# A nanobody interface on Enterococcus propanediol dehydratase

An arginine projecting from a loop of the target, propanediol dehydratase from Enterococcus, marked one side of the site chosen for a 124-residue nanobody. A helix, a second loop and a short strand made up the rest. All structures and binding effects described here were computed, not measured.

Target sequence: MELELNVRPVVLIYHDNRSSTEDIQFVLYGMEEEKIPYSLEQKNFSTATEAAYVAANTSSLNVGIGYVNNEVVLHYKNLAPETPYQSIQRVVTCPPLILKNFGGNAARLVKGVPFKSIDPMEVKA

Starting binder sequence: DVQLVESGGGLVHPGGSLRLSCAASGRTSSILAMGWFRQAPGKDREFVAAIGLLIGRTYYADSVQGRFTISRDNDKNSVYLQMNSLKPEDTAVYYCAAQLIFSPDFREEDIAYWGRGTQVTVSS

Predicted complex (target, then binder):
């Protein structure tokens, strides 16, 4: 991705034209809380996994997020394309704290620190 | 390209208020955050306030926290800075700024577009 010559490395997020970025606002909050910069781009993919994989391989931070068909996926450059780190189905009805932890995990992947749980049974919100 | 046009600057006595506006035009759909920096004579330009255009979270420099309020109107591609309880040290040229990425530390080097600036003068 080339926004400008002086633009810093970011986590890249692809979303398709049918997916509102407001649906993932708590994912964005999670990254902001962990202080990792991000960029959003509308780009059409058939699956969230494919979007996330391409985003990870485009990002100079090697971390990508895809939001397609009510699914959000966290991927990393060196993973096999079909085996992302994390996914959340049914994003529009997902509890905000789960989405926030997911976004925080994108940032934590950049930092190399442990993930927060996205298991609803472990997260008390 | 994006153009940023500030308005609302002026002269006010201490304790007064001003409201700055910044209208963005051109290729505005790529902007993820907008905000304000200021530069007093003989000083480096410093961050004042910013707002994310997707989620609306606001950010303030410590020196203005509680006195200034940033807001947005996405339909008009505009952001506003309400400045209350103004002090002589708020005197500066205020610049509108836009980011094409979202960087929560609001470093000057991450700003893609700048406005021309509007003068704010606080004096008795």

Residues are numbered sequentially along each chain, without an antibody numbering scheme. In the starting model that arginine, target R8, met I101, S103, D105, R107 and D110 from the binder's third binding loop, CDR3. Binder F102 paired its backbone with that of target Y38, and binder P104 rested on target K35 and P37. From CDR2, binder L54, I55, R57 and Y59 lay along the target helix bearing Q25, L28, Y29 and E32.

Every mutation was in the binder. Each mutant was made from the running best, initially the starting design, and compared with it.

## The target's loops and helical glutamate

The predicted effect of P104E, in CDR3, on binding was strongly unfavorable. Proline had lain against target K35 and P37, whereas the glutamate mutant could not be placed reliably on the target. A nearby lysine might seem to invite an acid, but any attraction apparently failed to replace the compact ring and its restraint on the backbone.

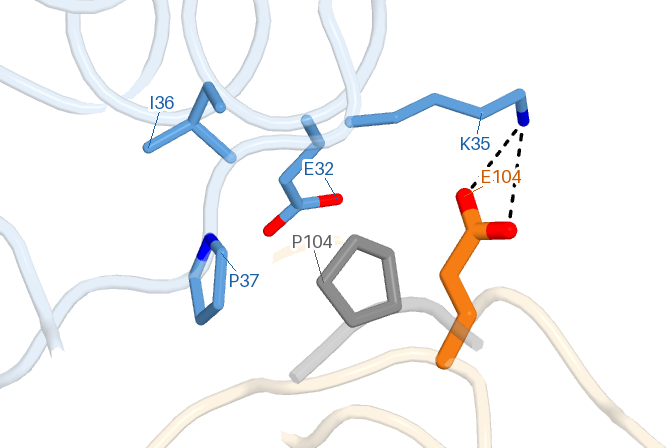
P104E is shown beside target E32, K35, I36 and P37, with the old side chain gray, the new one orange and the target residues blue. In every panel, a dashed line is a polar contact in that particular model; some don't hold up in repeat predictions, and the text doesn't count them.

With G52S, in CDR2, the complex was predicted to be tighter than with the running best. Glycine had made no lasting contact, but serine gave a hydrogen bond to target E32. Binder L32 also gained packing on target L40, and binder L54 a backbone hydrogen bond to target Q25. A small hydroxyl group suits a carboxylate partner, and here it may have helped seat the neighboring residues. G52S was carried forward.

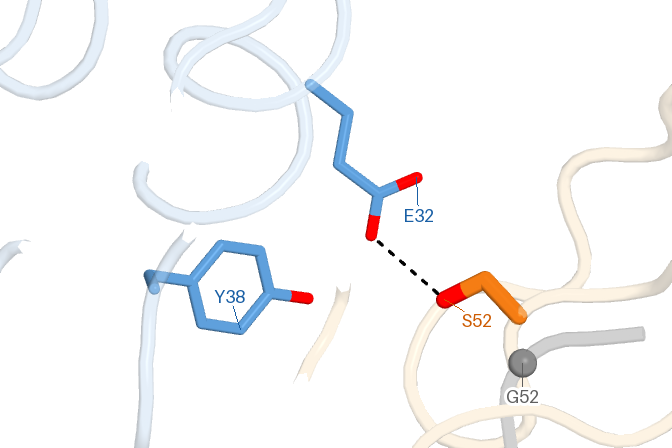
G52S is shown with target E32 and Y38.

P104Q was computed to disfavor complex formation. Glutamine exchanged proline's packing on target K35, I36 and P37 for a hydrogen bond to the backbone of target E32. Binder R57 gained packing and a salt bridge with that glutamate, while binder S52 and I55 lost their contacts with it. The new polar bonds seemed a poor trade for the original fit.

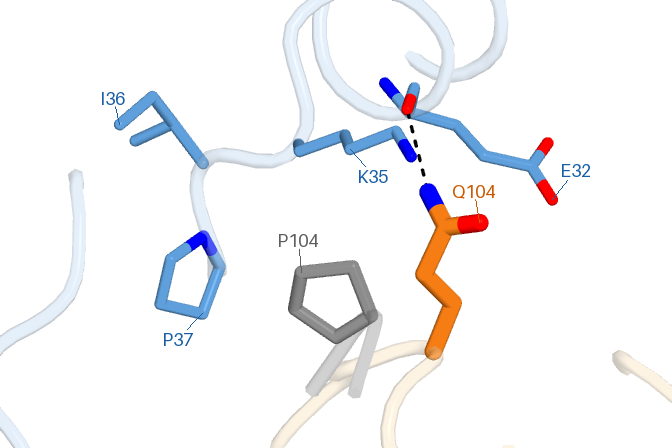
P104Q is shown with target E32, K35, I36 and P37.

The CDR3 mutant D110A was expected to associate far less readily than the running best. Aspartate had lain against target R8 and formed a salt bridge with it; with alanine, no dependable bound arrangement emerged. Alanine offers neither charge nor side-chain hydrogen bonds, so the result suggested that this ion pair anchored CDR3.

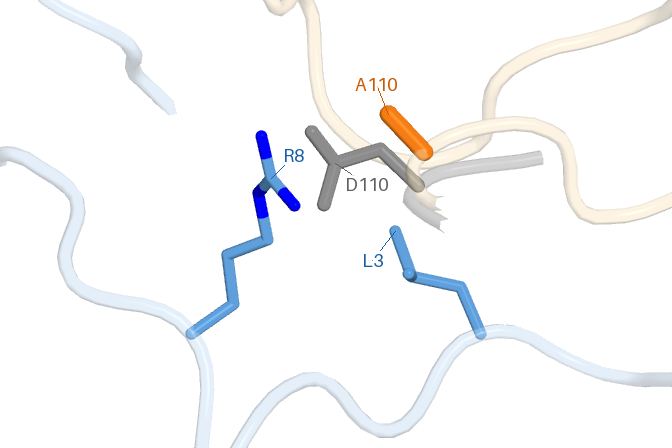
D110A is shown with target L3 and R8.

When the binder took on P104L, the predicted result was a large loss of binding. Proline had fitted against target K35, I36 and P37, but the leucine mutant had no credible docking position. Nonpolar character alone was evidently insufficient, which pointed to proline's shape or rigidity.

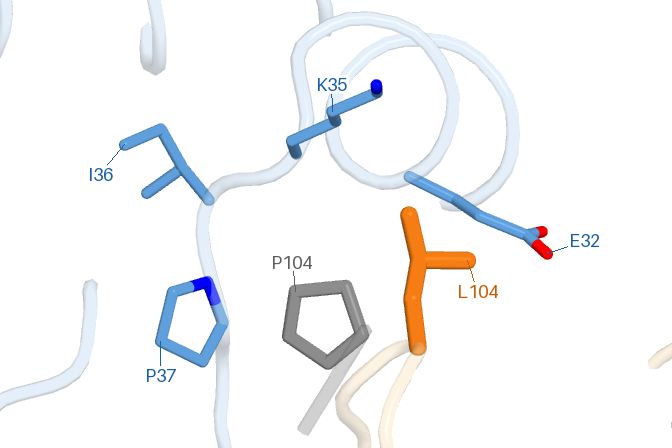
P104L is shown with target E32, K35, I36 and P37.

The computed effect of S103D, in CDR3, was strongly unfavorable. Serine had made a hydrogen bond to target R8, and the mutant's placement was too uncertain to assign new contacts. Binder D105 and D110 already paired with that arginine, so another carboxylate may have crowded like charges together or been costly to strip of water.

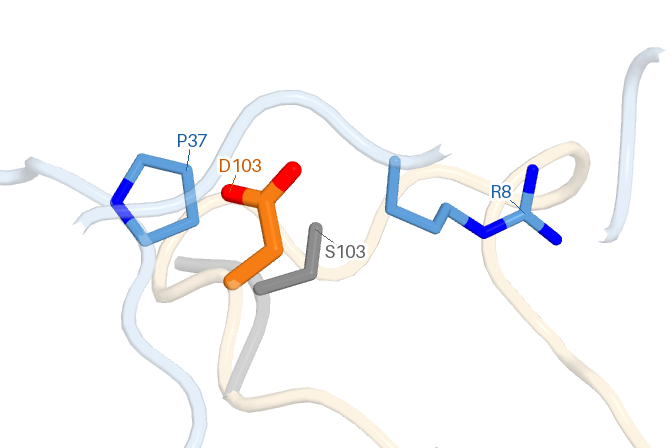
S103D is shown with target R8 and P37.

With P104A, the modelled complex was looser than with the running best. Alanine kept none of proline's steady contacts with target K35, I36 and P37. Binder L32 also left target L40, and binder S52 and I55 let go of target E32, although binder R57 gained a salt bridge to it. Removing the ring thus appeared to disturb all three binding loops.

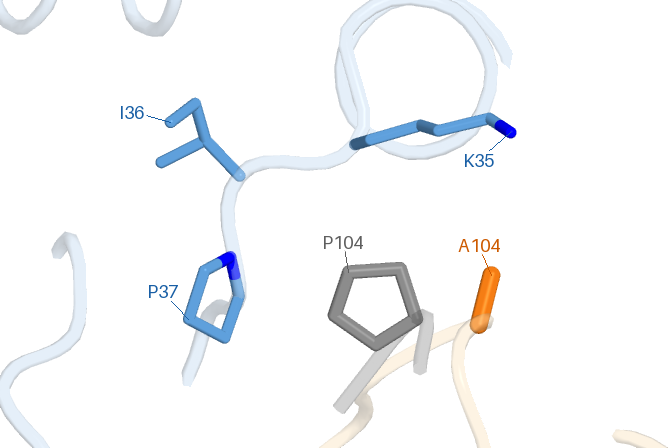
P104A is shown with target K35, I36 and P37.

Together, Y59L in CDR2 and D110E in CDR3 were predicted to disfavor complex formation. Leucine lost tyrosine's hydrogen bond to target E32 and found no steady contact in its place. The longer acid kept the salt bridge and packing with target R8, and added a hydrogen bond to its backbone and contact with target V7. Elsewhere, binder I55, I101 and P104 lost packing on target L28, R8 and I36, respectively. Either the missing hydroxyl or the extra length could have been responsible, and neither mutation was kept.

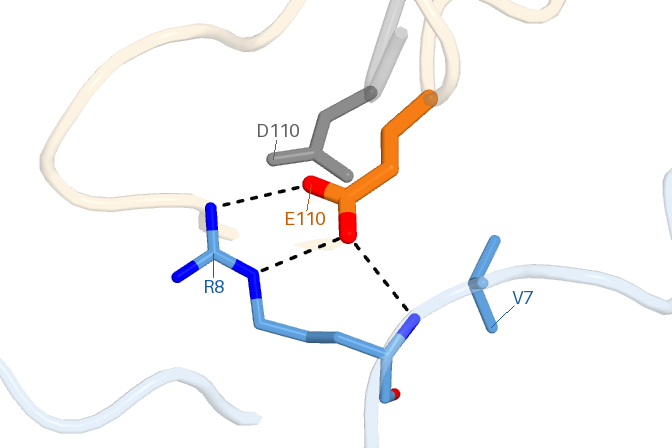
D110E is shown with target V7 and R8.

## The target strand and its surroundings

The CDR3 mutant F102W was expected to associate more readily than the running best. Tryptophan preserved phenylalanine's packing on target E32 and Y38 and the backbone pairing with Y38. It also reached target K35 and I36 and hydrogen-bonded to E32, while binder P104 gave up its contact with I36. The indole probably suited this spot because it combines a broader surface with an NH donor. F102W joined G52S in the running best.

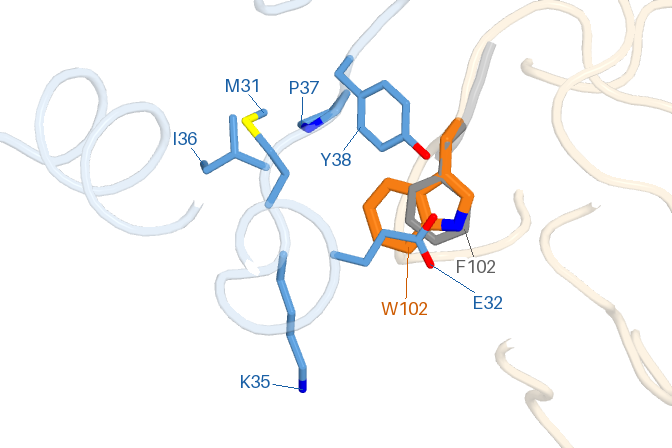
F102W is shown with target M31, E32, K35, I36, P37 and Y38.

Giving the binder L32M, in CDR1, brought a large predicted loss of binding. Leucine had spanned Y38, S39 and L40 on the target strand, but methionine touched only L40. Its flexible, unbranched chain presumably covered the strand less well.

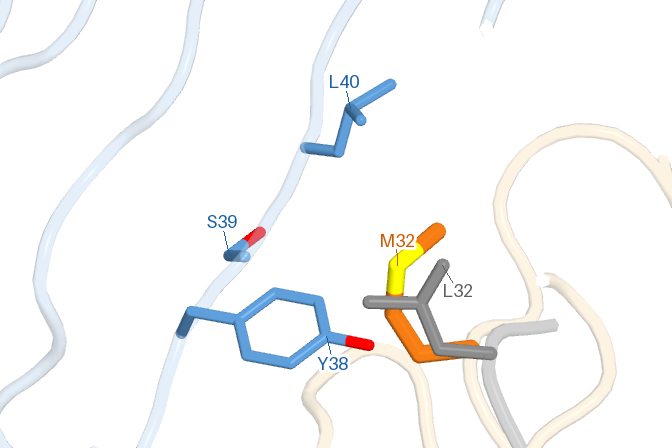
Binder mutation L32M is shown with target Y38, S39 and L40.

The modelled effect of L32I on binding was strongly unfavorable. Of leucine's contacts along the strand, isoleucine retained only target Y38. These side chains have the same atoms but branch at different points. Taken with the methionine result, this suggested that the position depended on leucine's particular shape.

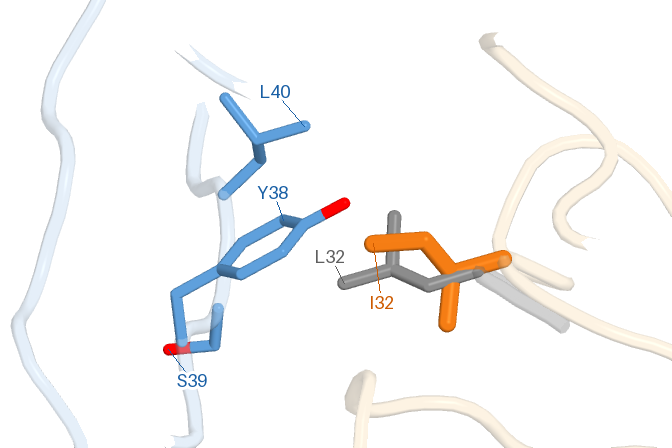
Binder mutation L32I is shown with target Y38, S39 and L40.

## The helix face and adjoining loop

With I55Q, in CDR2, the complex was predicted to be looser than with the running best. Isoleucine had covered target Q25, L28, Y29 and E32. Glutamine kept only Y29 and E32, adding a hydrogen bond to the latter. Meanwhile binder S52 lost its bond to target E32, binder L54 its backbone bond to target Q25, and binder R57 its packing on target Y29. The amide may have competed with serine while covering the helix's nonpolar patch poorly.

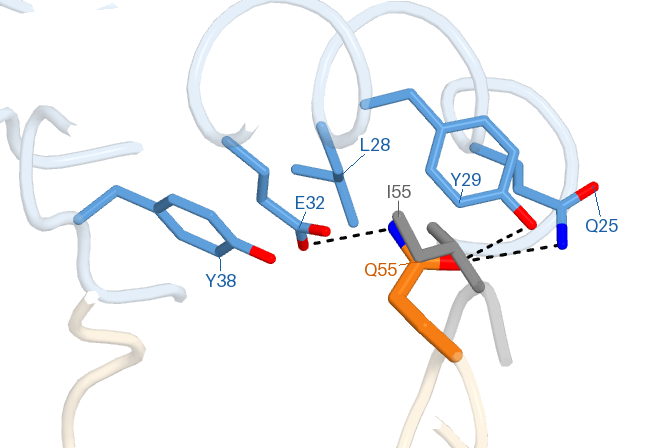
I55Q is shown with target Q25, L28, Y29, E32 and Y38.

P104A, now made in the binder carrying W102, was computed to disfavor complex formation strongly. Proline had still contacted target K35 and P37, and without it no trustworthy bound model was found. The nearby tryptophan therefore did not seem to make the proline dispensable.

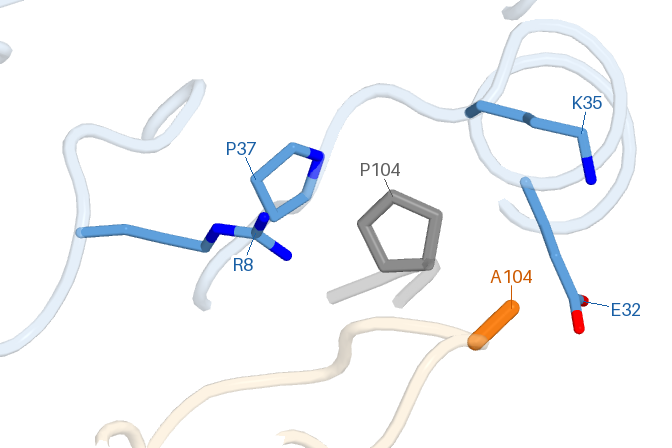
P104A is shown with target R8, E32, K35 and P37.

The I55V mutant was expected to associate more readily than the running best. Valine, one carbon smaller, stayed against target L28, Y29 and E32 but no longer reached Q25. The contacts alone did not explain the gain, though a smaller branched group may have fitted the helix with less strain. I55V was carried forward.

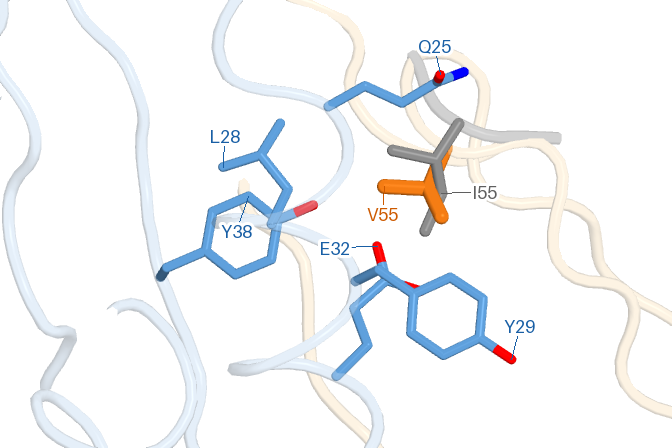
I55V is shown with target Q25, L28, Y29, E32 and Y38.

When the binder took on both R57S in CDR2 and P104V in CDR3, the predicted result was a large loss of binding. Arginine had lain on target Y29 and E32, and proline on target K35 and P37; the double mutant could not be positioned with any certainty. Earlier mutants made the missing proline a plausible cause, but the share due to R57S remained unknown.

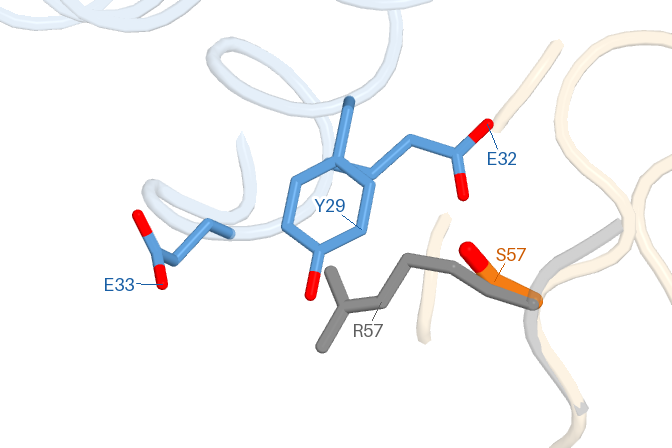
R57S is shown with target Y29, E32 and E33, with the mutant laid onto the earlier design's pose.

The computed effect of V55G on binding was strongly unfavorable. Where valine had pressed against target L28, Y29 and E32, glycine only grazed Q25, Y29 and E32. Binder Y59 and W102 lost hydrogen bonds to target E32, and binder I101 left target V10, although binder R57 gained contact with target E33. Removing the side chain probably left a gap and loosened CDR2, so the benefit of valine was unlikely to reflect small size alone.

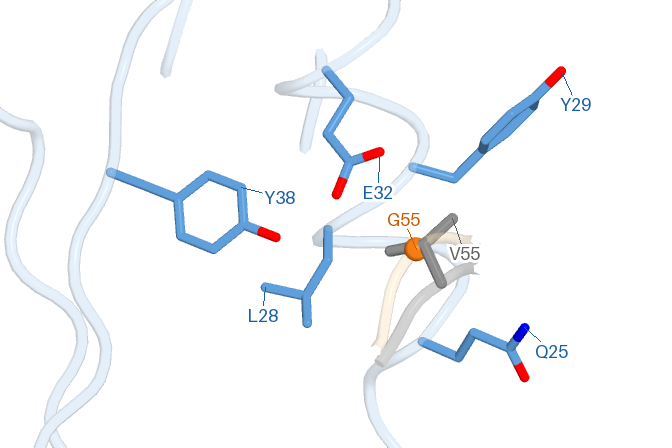
V55G is shown with target Q25, L28, Y29, E32 and Y38.

## Behind the contact surface

With A33T in CDR1 and I111V in CDR3, the complex was predicted to be tighter than with the running best. Neither position touched the target steadily before or after, so contacts offered no explanation. The mutations may have adjusted their neighbors, binder L32 and D110, but neither could be credited separately. Both were kept.

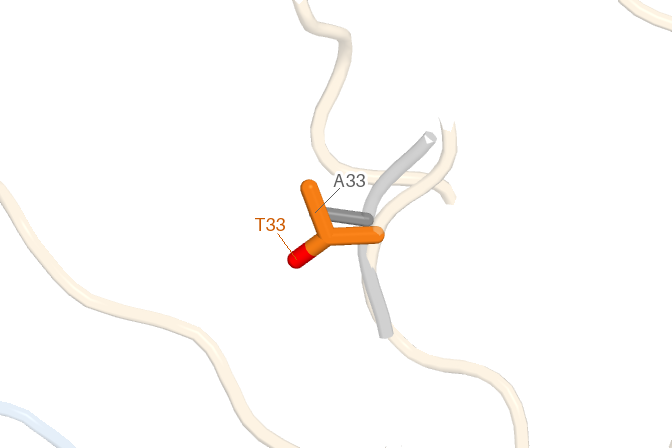
Binder mutation A33T is shown, with no target residue close enough to be drawn.

## The complete interface

The best design overall carried A33T, G52S, I55V, F102W and I111V. It was predicted to bind far better than the starting design, and its interface was modelled with confidence.

Final binder sequence: DVQLVESGGGLVHPGGSLRLSCAASGRTSSILTMGWFRQAPGKDREFVAAISLLVGRTYYADSVQGRFTISRDNDKNSVYLQMNSLKPEDTAVYYCAAQLIWSPDFREEDVAYWGRGTQVTVSS

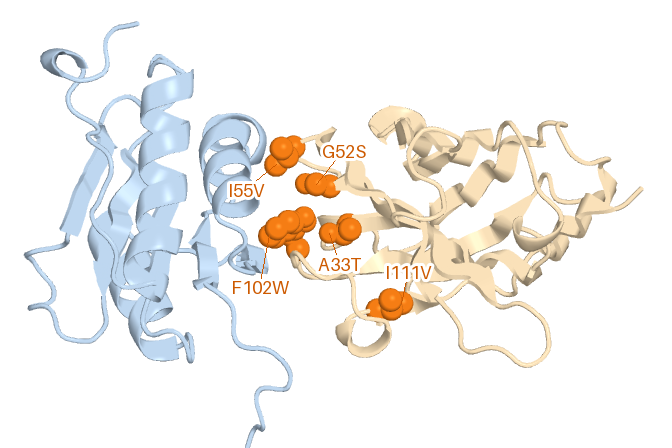
The final complex is shown with the target pale blue, the binder pale orange and the side chains that differ from the start as orange spheres.

The predictions favored a binder that met target R8 with acids at positions 105 and 110 and kept a neutral serine at 103. Around target E32 they favored hydroxyl donors, supplied by binder S52 and Y59, with a small, branched, nonpolar residue at 55 against the helix. Binder position 102 did best with tryptophan, which packed broadly and paired its backbone with target Y38, although its hydrogen bond to target E32 was absent from the final model. Shape appeared decisive for binder L32 on the target strand and binder P104 on the adjoining loop.

The changes to avoid, on these predictions, were replacing that proline or leucine, removing the charge at 110, adding an acid at 103, and putting glutamine or glycine at 55. A new hydrogen bond or salt bridge was not enough when the surrounding packing and existing bonds were lost to make it.